A methionine on a loop of isopentenyl-diphosphate delta-isomerase from Eubacteriales was the landmark of this site, where the starting minibinder met both its backbone and its side chain. Nearby lay a tyrosine-bearing loop and a pair of arginines. All structures and binding outcomes here came from prediction, and none was measured.

Target sequence: MELWDLLDSQARKTGRTMVRGRPIPSGTFHLVVHIWVKNKRGQYLIQKRAKTVQTMVGLWAITGGSVMAGEESLDAAVRETNEELGLHTMPSQFELVQRLKRRQNFTDIYLLHDKIDVSRLELQKEEVEEVMWASSDKIMKMVREGEFYNYGHEYFRLMFSC

Starting binder: MVDYLEDALRYNRYSFAGLKFIAQEAIEQAIREARSERFRAEAQEILDFVSETDNQEELVEAAMDFIRAYRDYEEEERRRRR

Co-folded model of the target and the binder:
Amino acid sequence: MELWDLLDSQARKTGRTMVRGRPIPSGTFHLVVHIWVKNKRGQYLIQKRAKTVQTMVGLWAITGGSVMAGEESLDAAVRETNEELGLHTMPSQFELVQRLKRRQNFTDIYLLHDKIDVSRLELQKEEVEEVMWASSDKIMKMVREGEFYNYGHEYFRLMFSC
Amino acid sequence: MVDYLEDALRYNRYSFAGLKFIAQEAIEQAIREARSERFRAEAQEILDFVSETDNQEELVEAAMDFIRAYRDYEEEERRRRR
């Protein structure tokens, strides 16, 4: 059972929590993190959703997850990255690029520069089937072909103009 | 239509536009058949959002919210009829 802190429209904790998978109370939000790992060649680490996930099995996506109750955004970014990829990252390695306000959540987008040998990653098999490095051009091609989560035009414009 | 939508959300078989269309059709049918004004209003709000979004993550989340709301509504209707 995963708990989320409920946030107001200014992303401030209200003092209330909810159980994941229930409708979010009107006028409240939860917090999500997205982590873009970028190598020295300017490529991004992308992951294929495992067969055991609830939705969009086999779709390619970015690393991410929900911020848990009592957790701060950056703590969640570190935790999700380390859990899903088997890495040992430090908070100082993450750059907050943007906070987006969405229908029922705020999404914090982090950029992480790292020297990753993908053959040595320890993927969380319940969520991630495989990973690869992909250029922005390859990712956009995959989006057009329905192989990568379509996060929307402005999202990709934001990420790939950094 | 709800079962069809749930299957469509499980696997990556449809384009973004196709998935949006399936979600819209399922929600519209549920609205037409609904006996609860509360559920109808909630479903309409989700339908409006689904129709506007250009973000597949948002689409999938909203469609799952709809399925959960629909199932709660069905359970309430079954209890009411007993």

In the starting model, binder L9 and R10 made backbone hydrogen bonds with target M56, while L19 and V60 packed against it. Binder N55 to E57 lay along target Y149 to Y151, and acidic residues on the binder's helix 4 paired with target R102 and R103. All substitutions below were made in the binder.

## Round 1: E52R/D65E

Mutant E52R/D65E showed enhanced predicted binding relative to the starting design. On helix 4, D65 had formed a salt bridge with target R103. E65 kept it and added a hydrogen bond to target Q104, plausibly because glutamate reaches one carbon farther. Binder E45 also began pairing with R103. Position 52, on helix 3, had no stable target contact with either side chain. The contacts pointed to D65E, but it was not tested alone, and both substitutions entered the current lead.

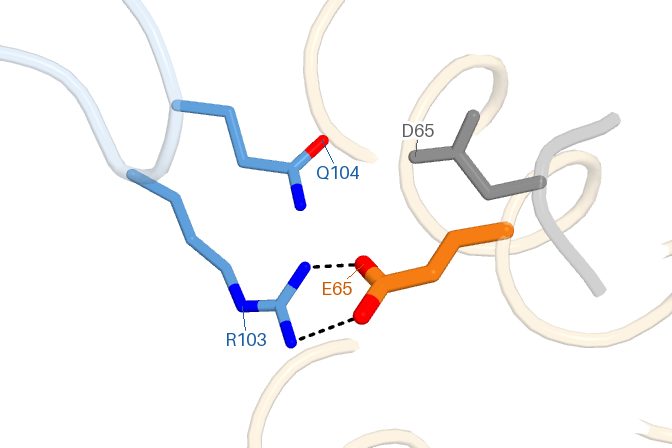
D65E near target R103 and Q104, with the old side chain in gray, the new one in orange and target residues in blue. Throughout, dashed lines are the polar contacts of just the one model drawn; the description keeps to bonds found in a majority of the models.

## Round 2: E45D/R68N

With E45D/R68N, the binder was predicted to hold the target more tightly than the current lead did. The shorter D45 on helix 3 preserved the salt bridge to target R103. On helix 4, R68 had only grazed target G21, R22 and P23, and N68 grazed P23 alone. Binder E65 now also packed against target Q104. Removing a positive charge near target R22 may have helped, though the two effects could not be separated. Both substitutions were carried forward.

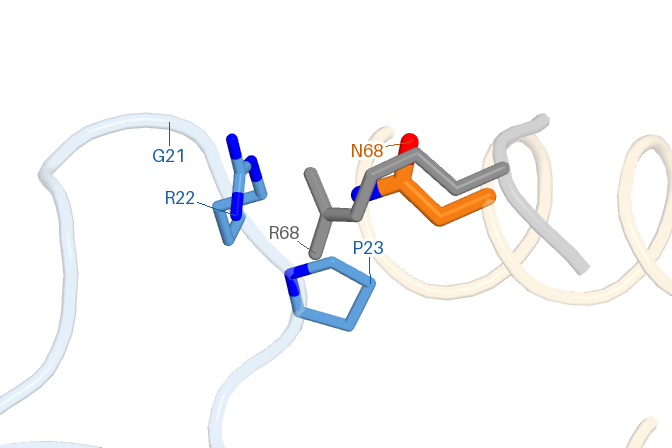
R68N beside target G21, R22 and P23.

## Round 3: E57K

E57K was expected to weaken the complex severely. Near the start of helix 4, E57 had hydrogen-bonded to target H34, formed a salt bridge with R102 and packed against Y149 and Y151. With lysine, no reliable binding arrangement emerged. A long cationic side chain facing R102 was probably repelled, and the lead kept E57.

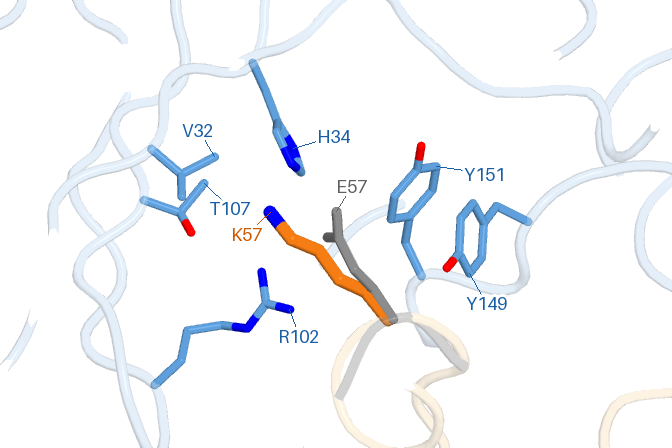
E57K laid onto the earlier pose, near target H34, R102, Y149 and Y151.

## Round 4: Q56R/E61D

As a result of Q56R/E61D, computed affinity fell sharply. Both positions lay on helix 4. Q56 had rested against target Y149 and N150 and hydrogen-bonded to the N150 backbone, while E61 had paired with target R102 and hydrogen-bonded to N105. The variant could not be placed on the target with confidence. Arginine might have crowded the loop, or aspartate might have fallen short of its partners. Neither was retained.

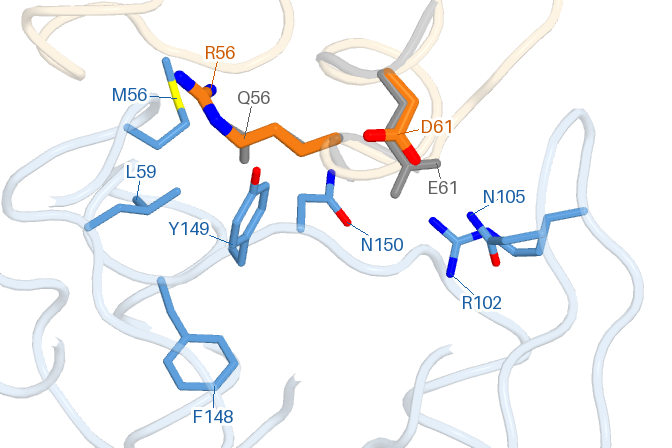
Q56R/E61D laid onto the earlier pose, near target R102, N105, Y149 and N150.

## Round 5: R10L/E61R

Following R10L/E61R, predicted affinity dropped far below that of the current lead. R10, on helix 1, had made backbone hydrogen bonds with target M56 and V57. The binder now docked differently, with L10 bonding through the backbone to target R49 and packing on L59, A61, Y149 and Y151. R61 lost the glutamate's links to target R102 and N105 and merely brushed V57. Charge reversal beside R102 or a new hydrophobic surface at position 10 could have prompted the move. The lead stayed as it was.

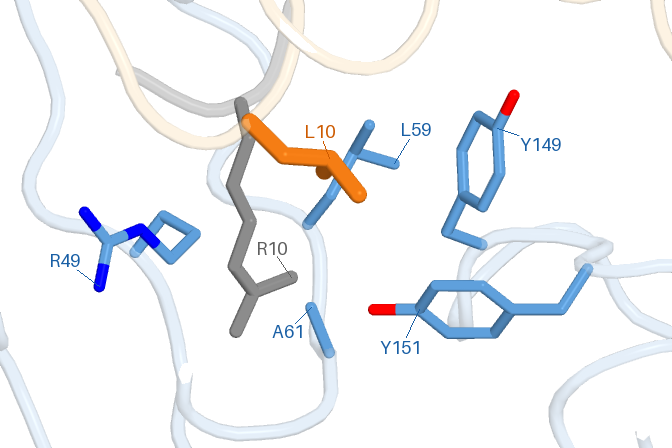
R10L with the old binder laid onto the new pose, near target R49, L59, A61, Y149 and Y151.

## Round 6: D72H

Mutant D72H roughly preserved modelled binding. D72, farther along helix 4, had made no lasting contact with the target, and histidine only skimmed target P23. At this edge of the interface, trading a carboxylate for a ring seemed to matter little. D72 remained in the lead.

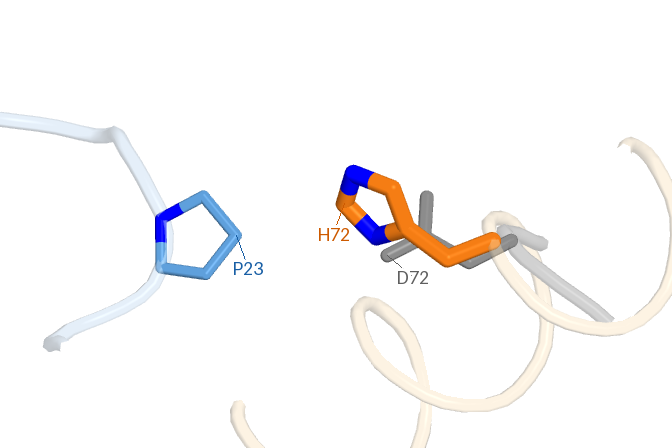
D72H beside target P23.

## Round 7: D45L/I46F

With D45L/I46F, the binder was predicted to bind much less tightly. On helix 3, D45 had formed a salt bridge with target R103, which I46 touched only lightly. No dependable model of the variant's complex was found. Leucine could not supply the ion pair, and the bulkier phenylalanine may have disturbed the binder's own helix packing. Either could have contributed, and both were dropped.

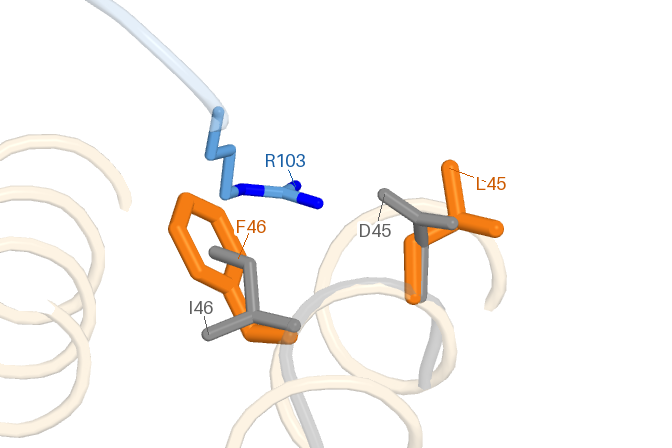
D45L/I46F laid onto the earlier pose, beside target R103.

## Round 8: G18E/E57A

G18E/E57A was expected to leave the strength of the complex about the same. Position 18, on helix 2, stayed clear of the target. A57 gave up the glutamate's bonds to target H34 and R102, but still packed on Y149 and Y151 and made a backbone hydrogen bond with N150. Small contacts came and went elsewhere.

The salt bridge at 57 therefore looked dispensable, at least alongside G18E. This suggested that lysine had suffered in round 3 from its own charge or length more than from the missing acid. The lead did not change.

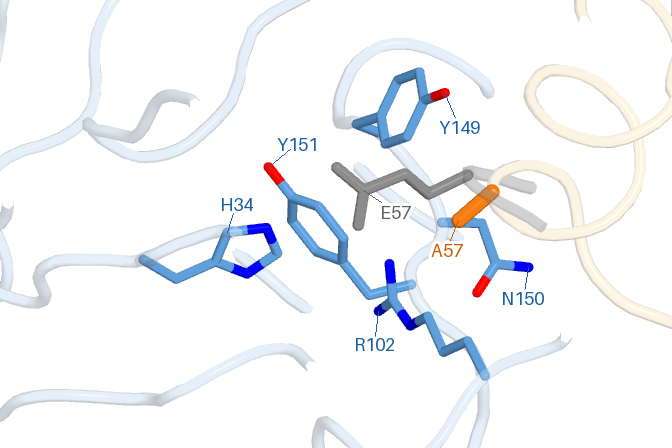
E57A among target H34, R102, Y149, N150 and Y151.

## Round 9: N55Y

As a result of N55Y, predicted affinity increased. In the loop before helix 4, N55 had packed on target Y151 and hydrogen-bonded to its backbone. Tyrosine lost that bond but spread across N150, Y151 and G152. A flat ring suits the backbone left exposed around a glycine, and the broader packing probably outweighed the lost bond. A backbone hydrogen bond to target N150 also passed from binder Q56 to E57. N55Y joined the current lead.

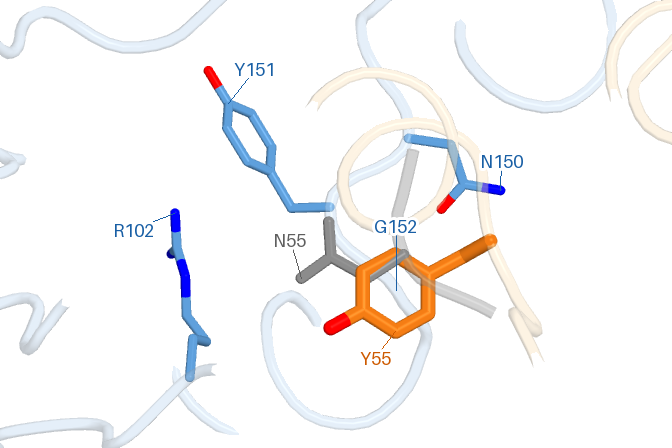
N55Y beside target N150, Y151 and G152.

## Round 10: L19D

Predicted affinity following L19D decreased greatly against the current lead. Position 19, on helix 2, made only glancing contact with target M56 before and after. However, binder R10 and Y11 stopped packing on target V57, and N12 lost its hydrogen bond to the G146 backbone, although a few other contacts formed. A charge in place of a hydrophobic side chain may have unsettled the structure supporting this part of the binder. L19 was kept.

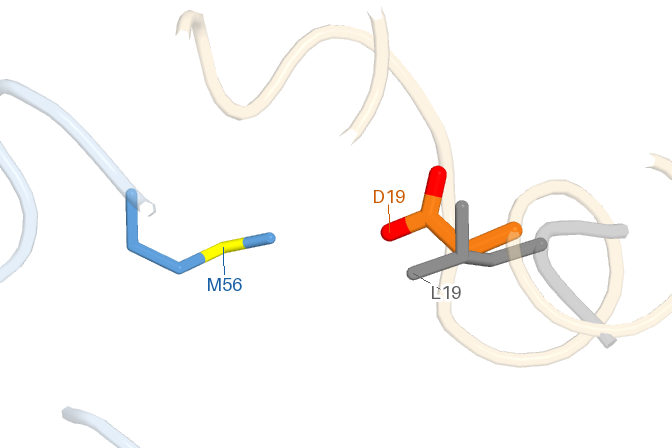
L19D beside target M56.

## Round 11: E57G/V60P

Mutant E57G/V60P showed greatly diminished computed binding. G57 lost the salt bridge to target R102 and the packing on Y149 and Y151, making only a backbone bond to Y149. V60 had sat against target T55 and M56, whereas P60 met Q54. The binder shifted, breaking the hydrogen bonds from L9 to target M56 and from R10 to target K51 and V53. Glycine and proline both destabilize helices, so helix 4 had probably been distorted. Neither was adopted.

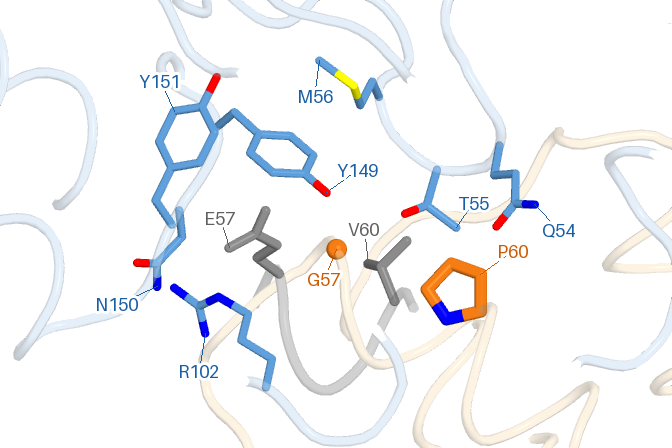
E57G/V60P near target Q54, T55, M56, R102 and Y149 to Y151.

## Round 12: E61D/M64L

With E61D/M64L, the binder was predicted to bind about as tightly as before. In this lead, E61 had only loose contact with target R102 and N105, and D61 was similarly loose against N105 and Y149. L64 packed on target T55 as methionine had, consistent with a position that accepts similar hydrophobic side chains. Binder Y55 gained a hydrogen bond to target R102. The tolerance of D61 here cast suspicion on Q56R in round 4. The lead was unchanged.

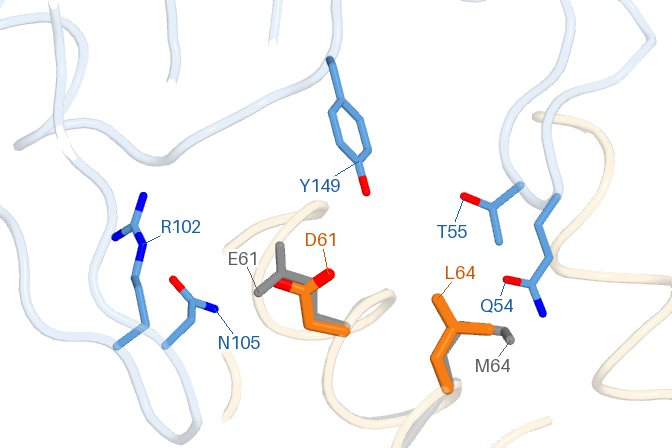
E61D/M64L near target T55, R102, N105 and Y149.

## Round 13: D45E/E57D

D45E/E57D was expected to weaken the complex substantially. Yet E45 still paired with target R103, and D57 kept the salt bridge to R102, the packing on Y149 and Y151 and the backbone bond with N150. Binder Y55 stopped packing on target N150, while Q56 and N68 gained contacts. These small differences did not explain so large a drop, and the lead retained D45 and E57.

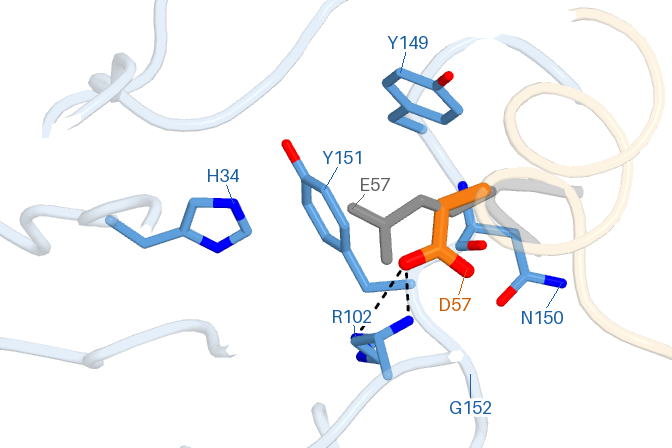
E57D near target R102, Y149, N150 and Y151.

## Round 14: E42K/I46N

As a result of E42K/I46N, modelled affinity declined steeply. Both positions lay on helix 3, where 42 had no consistent target contact and 46 just brushed target R103, before and after. Binder E65 lost its packing on R103, and Y55 gained contacts with target R102. The interface offered little explanation, although a polar residue at 46 may have loosened the binder's core. Both substitutions were discarded.

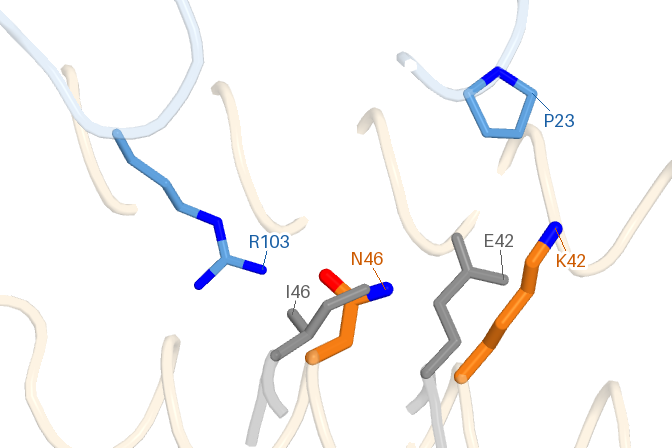
E42K/I46N with target P23 and R103.

## Round 15: Q56K

Following Q56K, predicted affinity was far lower than for the current lead. Glutamine had packed on target Y149 and N150 and hydrogen-bonded to the N150 backbone, and with lysine no credible complex was obtained. Together with round 4, this suggested that a long, positively charged side chain fitted poorly where the neutral amide had been. Q56 stayed.

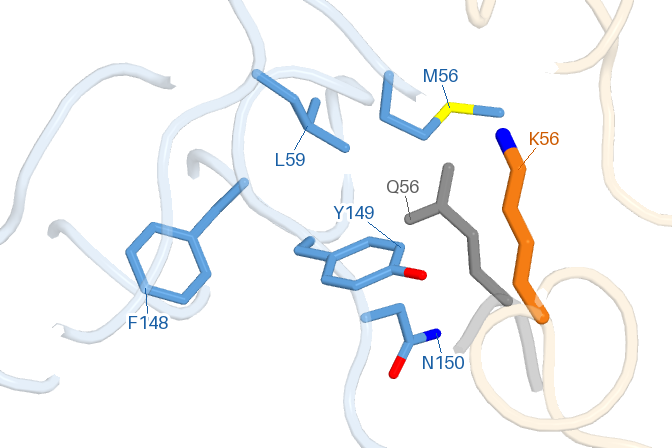
Q56K laid onto the earlier pose, near target M56, L59 and F148 to N150.

## What the predictions favored

The best design overall came from round 9 and carried E45D/E52R/N55Y/D65E/R68N. It had a confidently modelled interface and was predicted to bind far better than the starting design.

Final binder: MVDYLEDALRYNRYSFAGLKFIAQEAIEQAIREARSERFRAEAQDILDFVSRTDYQEELVEAAMEFINAYRDYEEEERRRRR

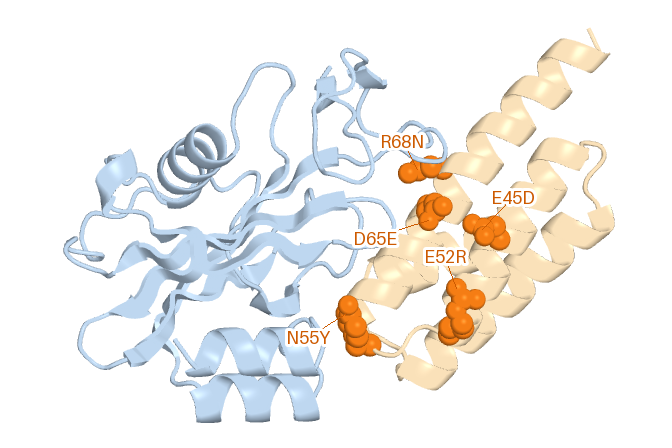
The final complex, with the target in pale blue, the binder in pale orange and side chains that differ from the start as orange spheres.

The predictions favored a binder that met three parts of the target. At the M56 loop, binder L9 and R10 supplied hydrogen bonds to the backbone, Y11 and N12 added packing, and hydrophobic V60 and M64 lay against target T55. Along target Y149 to G152, the preferred residues were tyrosine at 55, neutral glutamine at 56 and glutamate at 57, where alanine was tolerated alongside G18E. At target R103, the best design used aspartate at 45 and glutamate at 65, with F49 packing on the arginine.

The clearest things to avoid were lysine at 56 or 57 and aspartate at 19. Evidence from paired substitutions also argued against arginine at 56 or 61, leucine at 10, helix-breaking residues in helix 4, replacing I46, and the seemingly conservative D45E/E57D.